# Designing a minibinder for a cyclic nucleotide-binding domain

The target is a cyclic nucleotide-binding domain-containing protein from an Alphaproteobacteria bacterium.

Target sequence: MRADDEWNFRDFEDGEVIFNVGDPGDEAYVIRTGSVDIVIEKDGNQDVVETLAQGDFLGEMALVDEEPRSASAIARGTVSCAVFSKEEIDRSLENSDLLTYALVKLLTKRLRKATAS

Starting binder sequence: GPEEKARLAEQADRFADFLVRRKMKLLVKKKLKGFSPEEQQRVFDDAMRAFDEFMAEQEAKGGPEDEEIAKDLLRNFLDSIFRYVDEVAAAQ

This is the structural model for those sequences.
């Protein structure tokens, strides 16, 4: 269980790199304010494939697949993030049940269908 | 409003999806301790493919309406995934 005074916040200026493709991926982020461009490189060109905003989670895929970052994350404007280490996430998961997360995922699909009506 | 609720639901779904995948990865690594990274990855991918297909089927059907029914449905499904992983572990 995490108390408010244990939150790790990090701020970024416009254009600041949060992480680069190829970096070791041992942290994930939740955007508190601002926007983040997810950028890939194809054939020497950079391409913004997604722009994330407040409440969005990023950097999580490297924690799942345990591979280097597959894209770069670049601040668009001033950005503040809550930062979570792989160790903190894994520690939280030790005290939890896969059923719990699967149930949350199943029930959020009900919410999406309700808001479509 | 409805647009805000849809966005929150999508964010919650992405976060829950990450937690499922990371937890499954850790479970596979624990149960298949001593297997090669390649075999662990293959089993993880198979488990997640089955999970994704199950979730897509539930979405198409409109999902369970009652929390207890949803919980029982998921428990039965997850038991089948755990059985698969256990069978792989026993085969070595």
């Amino acid at each position: 269980m995490r108390a408010d005074d244990e939150w790790n916040f990090r701020d970024f200026e416009d254009g600041e790199v949060i992480f680069n493709v190829g970096d070791p991926g041992d942290e994930a982020y939740v955007i508190r304010t601002g926007s983040v461009d997810i950028v890939i490189e194809k054939d020497g060109n950079q391409d913004v494939v997604e722009t994330l905003a407040q409440g969005d989670f990023l950097g999580e895929m490297a924690l799942v697949d345990e591979e280097p970052r597959s894209a770069s994350a670049i601040a668009r404007g001033t950005v503040s993030c809550a930062v979570f280490s792989k160790e903190e996430i894994d520690r939280s998961l030790e005290n939890s049940d896969l059923l719990t997360y699967a149930l949350v995922k199943l029930l959020t699909k009900r919410l999406r269908k309700a808001t479509a009506s | 409003g409805p647009e805000e609720k849809a966005r929150l639901a999508e964010q919650a779904d992405r976060f829950a999806d990450f937690l499922v995948r990371r937890k499954m990865k850790l479970l596979v690594k624990k149960k298949l301790k001593g297997f090669s990274p390649e075999e662990q990855q293959r089993v993880f991918d198979d488990a997640m493919r089955a999970f994704d297909e199950f979730m897509a089927e539930q979405e198409a059907k409109g999902g369970p309406e009652d929390e207890e029914i949803a919980k029982d449905l998921l428990r039965n499904f997850l038991d089948s995934i755990f059985r698969y992983v256990d069978e792989v572990a026993a085969a070595q």

Every structure and binding outcome here comes from computation, not from experiment.

## Around target Leu98 and Leu106

The first variant has serine in place of Lys23, on the binder's first helix. With this edit, affinity for the target is predicted to decrease. Lysine lays its carbon chain against target Leu93 and Leu98 and hydrogen-bonds to the backbone of Leu93 and Ser96. Serine only grazes this surface, probably because it is too short for either job. The starting design remains the parent, the best design so far and the one that receives the next edit.

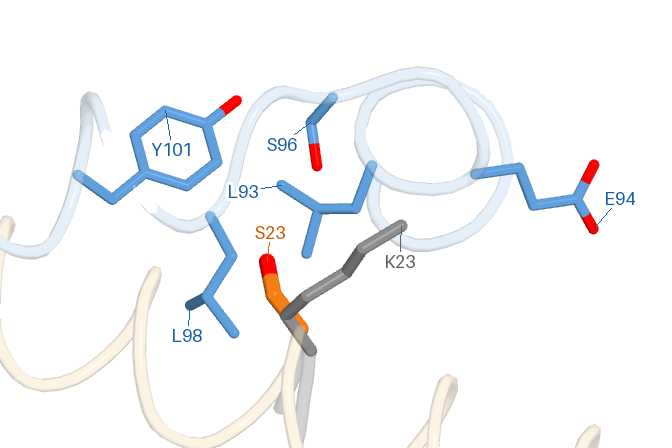
Serine (orange, new) in place of Lys23 (gray, old), with target residues including Leu93, Ser96 and Leu98 in blue. These views use one predicted model apiece and draw its polar contacts as dashes; a bond that most other predictions lack is treated as absent in the text.

With methionine in place of Leu74, on the third helix, the modelled complex stays about as strong as before. Both side chains rest against target Leu99, Ala102, Leu103 and Leu106. This nonpolar patch seems to accept either, and the parent keeps its leucine.

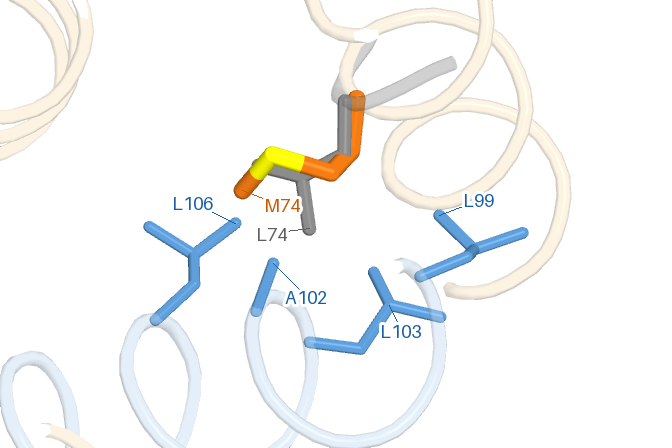
Methionine in place of Leu74, with target Leu99, Ala102, Leu103 and Leu106.

As for alanine in place of Met55, on the second helix, predicted binding suffers. Methionine reaches across target Lys105, Leu106 and Lys109, whereas alanine just brushes the latter two. Removing most of the side chain presumably leaves this surface poorly covered, so the edit is dropped.

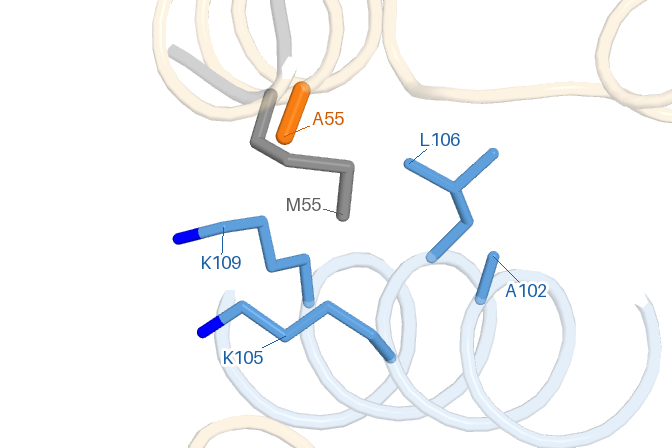
Alanine in place of Met55, with target Lys105, Leu106 and Lys109.

## The patch at target Phe57 and Val64

The next variant combines tyrosine in place of Arg7, tyrosine in place of Phe18 and isoleucine in place of Gln58, and is predicted to be strongly unfavorable. Binder Phe18, on the first helix, nestles among target Phe57, Glu60, Leu63, Val64 and Ile89; tyrosine loses Phe57 and Glu60. Binder Tyr7 hydrogen-bonds to target Asp56 but gives up arginine's salt bridge there and its bond to the Gln54 backbone. Binder Ile58 hardly meets target Leu106, which glutamine leaned against. Any of these losses could contribute, and the parent stands.

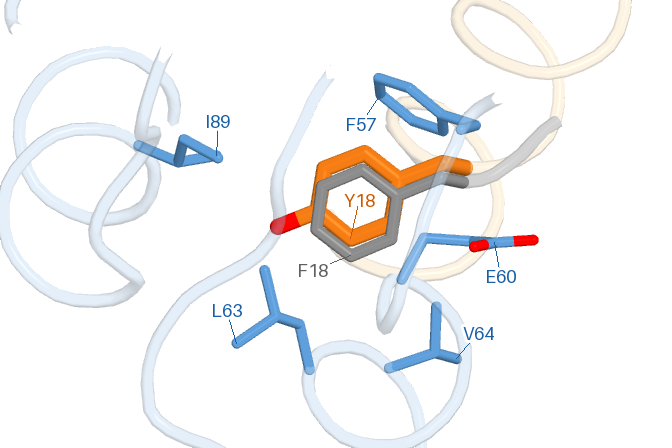
Tyrosine in place of Phe18, with target Phe57, Glu60, Leu63, Val64 and Ile89.

When you put tyrosine in place of Phe18, alanine in place of loop residue Gly62 and arginine in place of Leu74, predicted affinity falls steeply. No reliable arrangement of the complex emerges, so there are no new contacts to read. A charge facing the target's leucines around Leu103 is a plausible liability, but this variant cannot single it out. It is discarded.

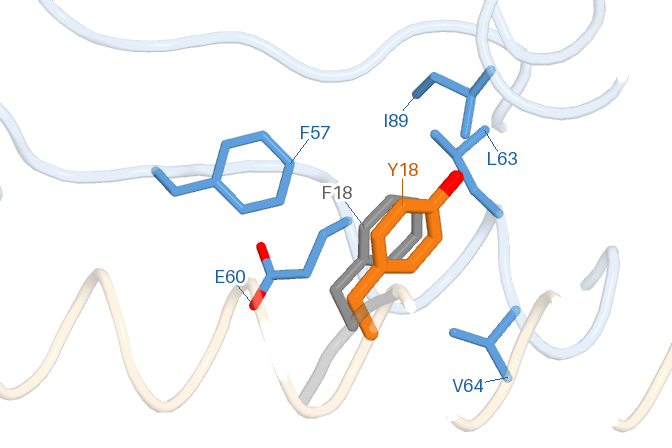
Tyrosine in place of Phe18, with target Phe57, Leu63, Val64 and Ile89.

After the binder receives glutamine in place of Asp17, tyrosine in place of Phe18 and tryptophan in place of Phe51, it is expected to bind much more loosely. Binder Gln17 still touches target Lys105 but, being neutral, forms no salt bridge. Binder Tyr18 again loses target Phe57 and Glu60, while Trp51 keeps phenylalanine's contacts with target Ala102 and Lys105. The parent is unchanged.

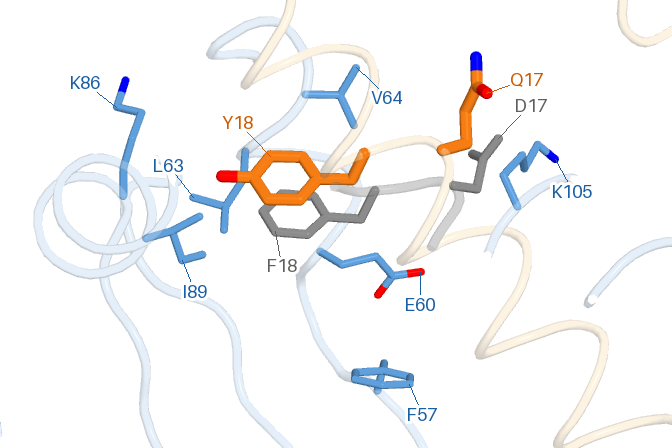
Tyrosine in place of Phe18 and glutamine in place of Asp17, with target Phe57, Val64 and Lys105.

With tyrosine in place of Phe18 as the only edit, affinity is predicted to decrease sharply. The ring loses target Phe57, and further along the helix, binder Gln11 and Arg14 lose their bonds to target Asp56 and Glu50. The added hydroxyl probably fits badly in this largely nonpolar site and disturbs how the helix sits. This edit alone could account for the previous three outcomes, so they say little about its companion edits. Phe18 stays.

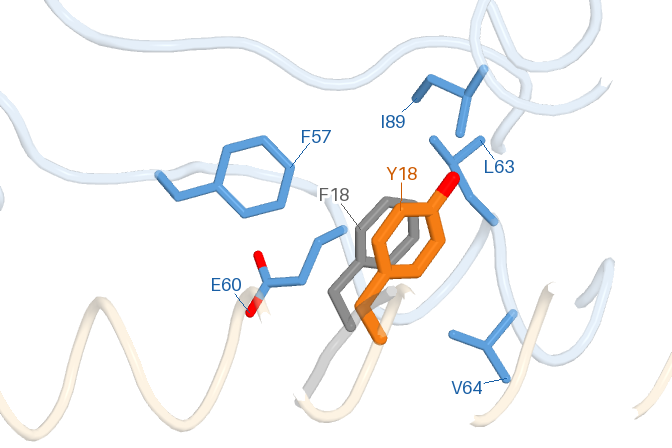
Tyrosine in place of Phe18, with target Phe57, Glu60 and Leu63.

## The middle of the binder's first helix

Owing to tyrosine in place of Leu19 and glycine in place of Leu27, the modelled complex weakens. Binder Tyr19 keeps leucine's contact with target Tyr101 and adds Leu93. Position 27 loses a faint touch on target Leu98, and neighboring binder Leu26 lets go of target Asp90 and Leu93. Glycine may loosen the helix, although the two edits cannot be separated. Neither is kept.

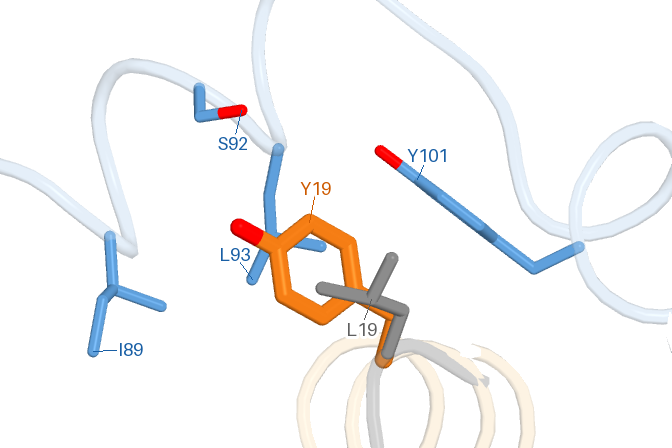
Tyrosine in place of Leu19, with target Leu93 and Tyr101.

In the case of methionine in place of Val20, predicted binding improves. Valine touches target Leu98, Tyr101 and Ala102, and methionine keeps these while extending to Lys105. Nearby contacts shift in both directions, but the likely benefit is a longer, flexible nonpolar chain covering more of the target helix. This variant becomes the parent.

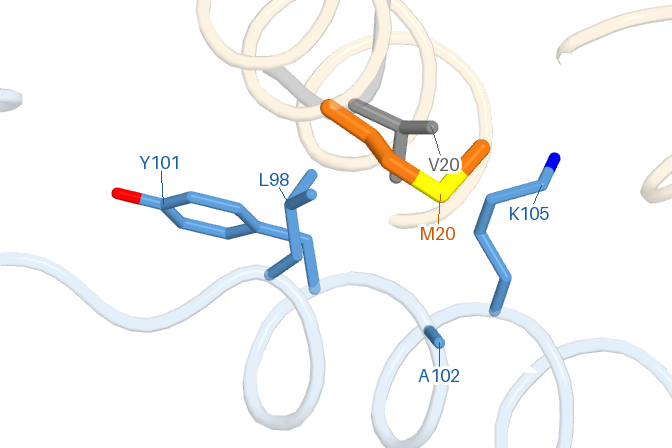
Methionine in place of Val20, with target Leu98, Tyr101, Ala102 and Lys105.

Pairing arginine in place of Asp17 with leucine in place of Phe18 is strongly unfavorable in the prediction. The binder shifts on the target. Its Arg17 meets target Leu106, and the salt bridge to Lys105 is gone, as one would expect when like charges replace opposite ones. The smaller binder Leu18 misses target Phe57 and Ile89. Both edits may matter, and both are dropped.

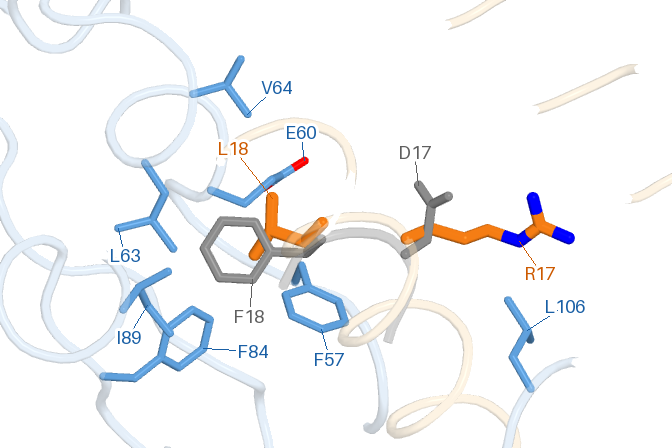
Leucine in place of Phe18 and arginine in place of Asp17, with target Phe57, Ile89 and Leu106.

## The target helix from Leu99 to Leu106

When you put glutamine in place of Arg75, on the third helix, predicted affinity roughly holds. Either residue lies against target Leu99, which suggests that this contact does not need the charge. The parent keeps arginine.

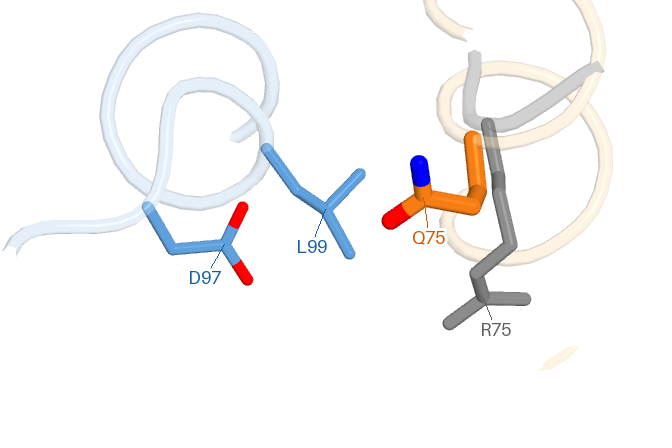
Glutamine in place of Arg75, with target Asp97 and Leu99.

After taking isoleucine in place of Phe15 and phenylalanine in place of Met55, the binder is expected to bind more tightly. Its Ile15 preserves the contact with target Phe57. Its Phe55 retains target Lys105 and Leu106 and adds Ala102, which binder Phe51 relinquishes. A benefit from nonpolar bulk at position 55 would agree with the alanine result, but neither edit is tested alone. Both pass into the new parent.

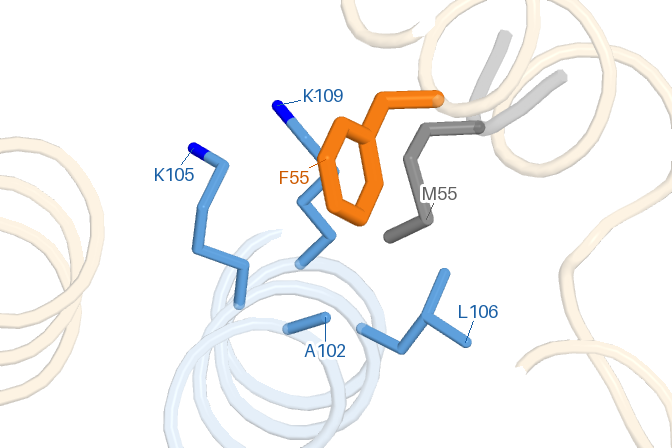
Phenylalanine in place of Met55, with target Ala102, Lys105 and Leu106.

Given glutamine in place of Met24, arginine in place of Lys25 and methionine in place of Leu74, predicted affinity decreases. Binder Gln24 sits closer against target Leu98. Binder Arg25 turns a glancing contact into hydrogen bonds with the backbone of target Val64 and Asp65 and a salt bridge with Glu66. Meanwhile, binder Met74 loses target Leu103, and binder Arg75 loses Leu99. Since methionine at 74 was tolerated earlier, the contacts give no clear explanation. New polar bonds do not guarantee a better design, and the parent stands.

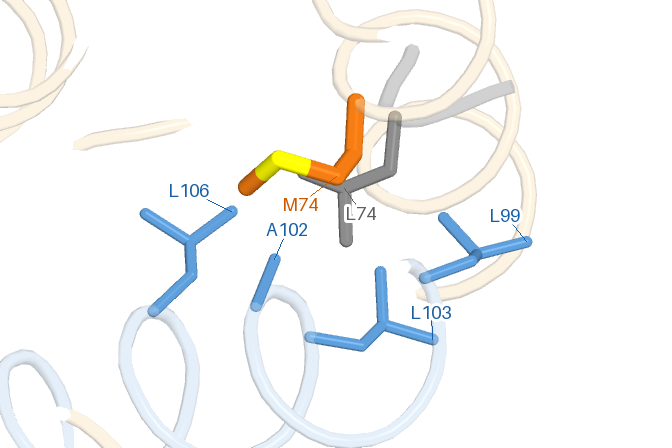
Methionine in place of Leu74, with target Leu99, Ala102, Leu103 and Leu106.

## The first helix and the target's Gln54 loop

With asparagine in place of Asp13 and leucine in place of Phe18, the modelled complex weakens. Binder Asn13 trades a salt bridge with target Lys105 for hydrogen bonds to that residue's backbone and to Thr108. Binder Leu18 retains only target Glu60 and Val64, and binder Arg7 and Gln11 release the backbone of target Gln54. Leucine may be too small for its site, though the lost charge could also count. Neither edit is carried forward.

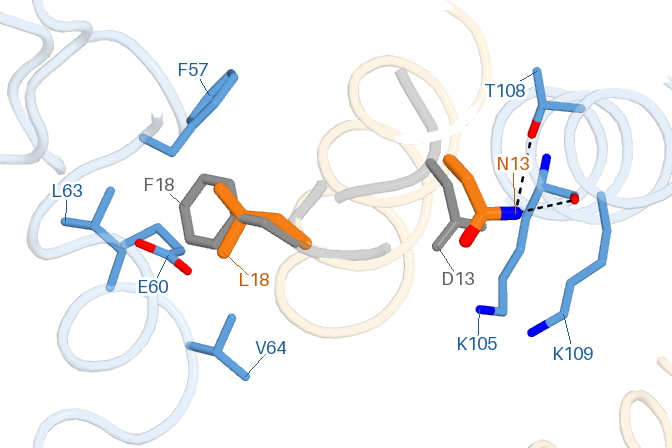
Leucine in place of Phe18 and asparagine in place of Asp13, with target Phe57, Val64, Lys105 and Thr108.

On the matter of threonine in place of Gln11, predicted binding suffers. Glutamine lies over target Gly55 and hydrogen-bonds to Asp56 and the Gln54 backbone. Threonine makes only a faint contact with Gly55. Being polar is apparently not enough without the reach, so the parent keeps glutamine.

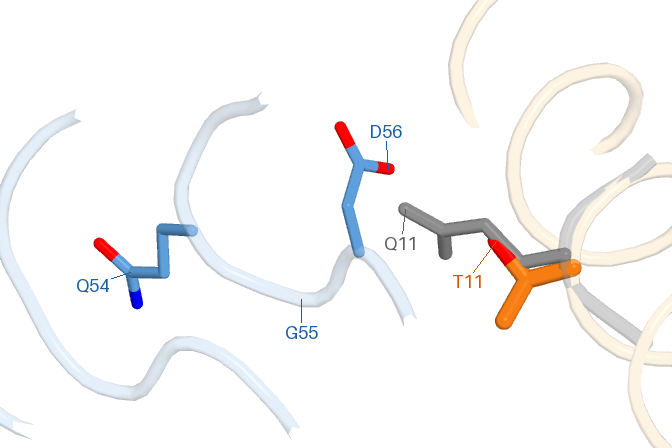
Threonine in place of Gln11, with target Gln54, Gly55 and Asp56.

## The margins of the interface

Methionine in place of Phe54 together with alanine in place of Gln58 is predicted to be unfavorable. Both original residues, on the second helix, press against target Leu106. Methionine makes no lasting target contact, and alanine scarcely reaches that leucine. Thinner coverage of Leu106 is a likely cause, and the pair is set aside.

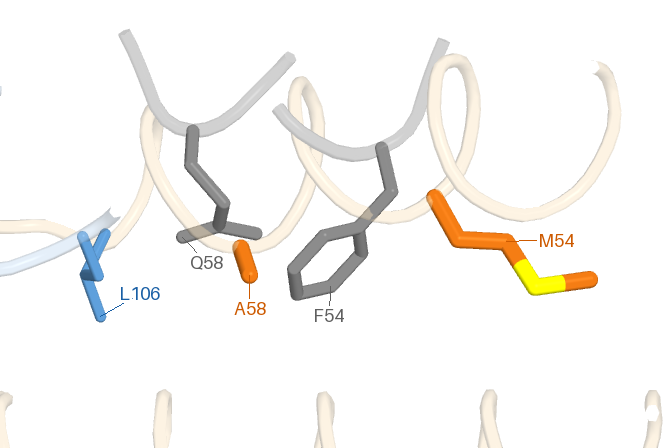
Alanine in place of Gln58 and methionine in place of Phe54, with target Leu106.

When you put glutamate in place of Ile69, on the third helix, predicted affinity stays about level. Neither residue makes a persistent contact with the target, which probably explains why so large a chemical change matters so little. The parent is retained.

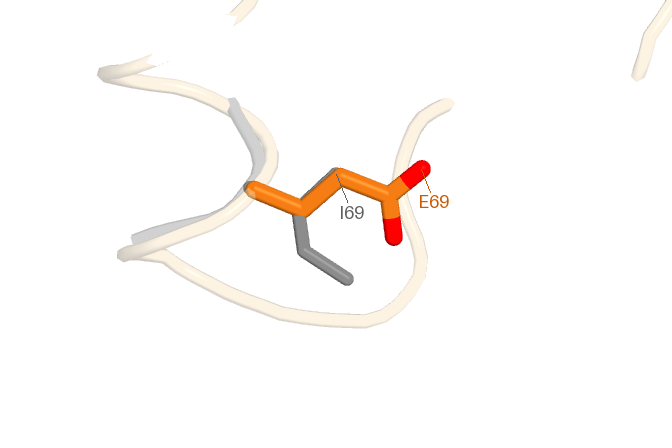
Glutamate in place of Ile69, with no target residue near enough to be drawn.

After receiving glutamate in place of Met24, arginine in place of Lys29 and isoleucine in place of Leu73, the binder is expected to bind more tightly. Its position 24 still only skims target Leu98, position 29 keeps its salt bridge with target Glu66, and position 73 stays clear of the target. The contacts do not explain the gain, and no single edit can take credit. All three are kept.

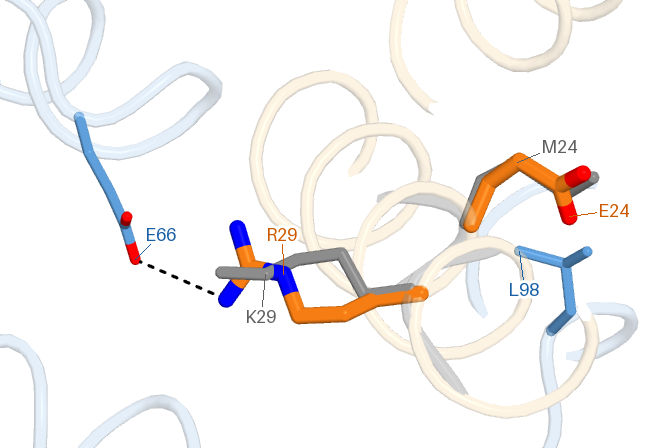
Arginine in place of Lys29 and glutamate in place of Met24, with target Glu66 and Leu98.

## What this target wants from a binder

That last variant is the best overall, and it is predicted to bind far better than the starting design. It carries the new residues Ile15, Met20, Glu24, Arg29, Phe55 and Ile73.

Final binder sequence: GPEEKARLAEQADRIADFLMRRKEKLLVRKKLKGFSPEEQQRVFDDAMRAFDEFFAEQEAKGGPEDEEIAKDILRNFLDSIFRYVDEVAAAQ

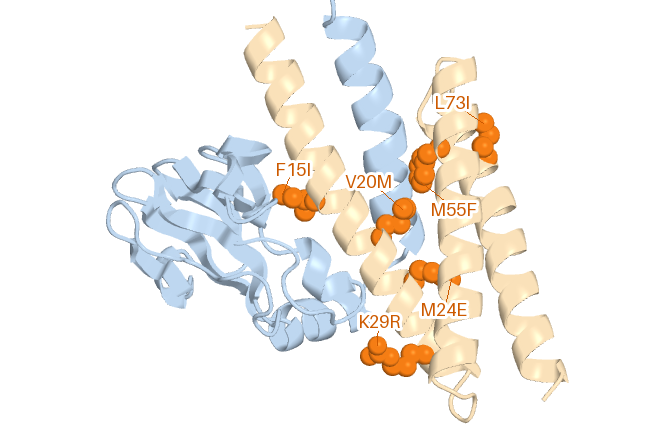
The final complex, with the target pale blue, the binder pale orange and the side chains that differ from the start as orange spheres.

The predictions favor phenylalanine at binder position 18, against target Phe57, Leu63, Val64 and Ile89. They also favor generous nonpolar coverage of the target helix from Leu98 to Leu106: methionine at binder position 20, a large side chain at 55, and leucine or methionine at 74. Binder Phe54 and Gln58, tested as a pair, appear to help cover target Leu106.

Around these contacts, the predictions favor long polar side chains, with binder Gln11 reaching target Gln54 and Asp56, and binder Lys23 reaching the backbone of target Leu93 and Ser96. The best design also matches charges, setting binder Asp13 and Asp17 against target Lys105, and binder Arg7, Arg14, Arg22 and Arg29 against target acids, although none of these salt bridges is removed in isolation.

Above all, the predictions argue against tyrosine at binder position 18. They also discourage short side chains at 11, 23 and 55 and, on evidence from combined edits only, leucine at 18.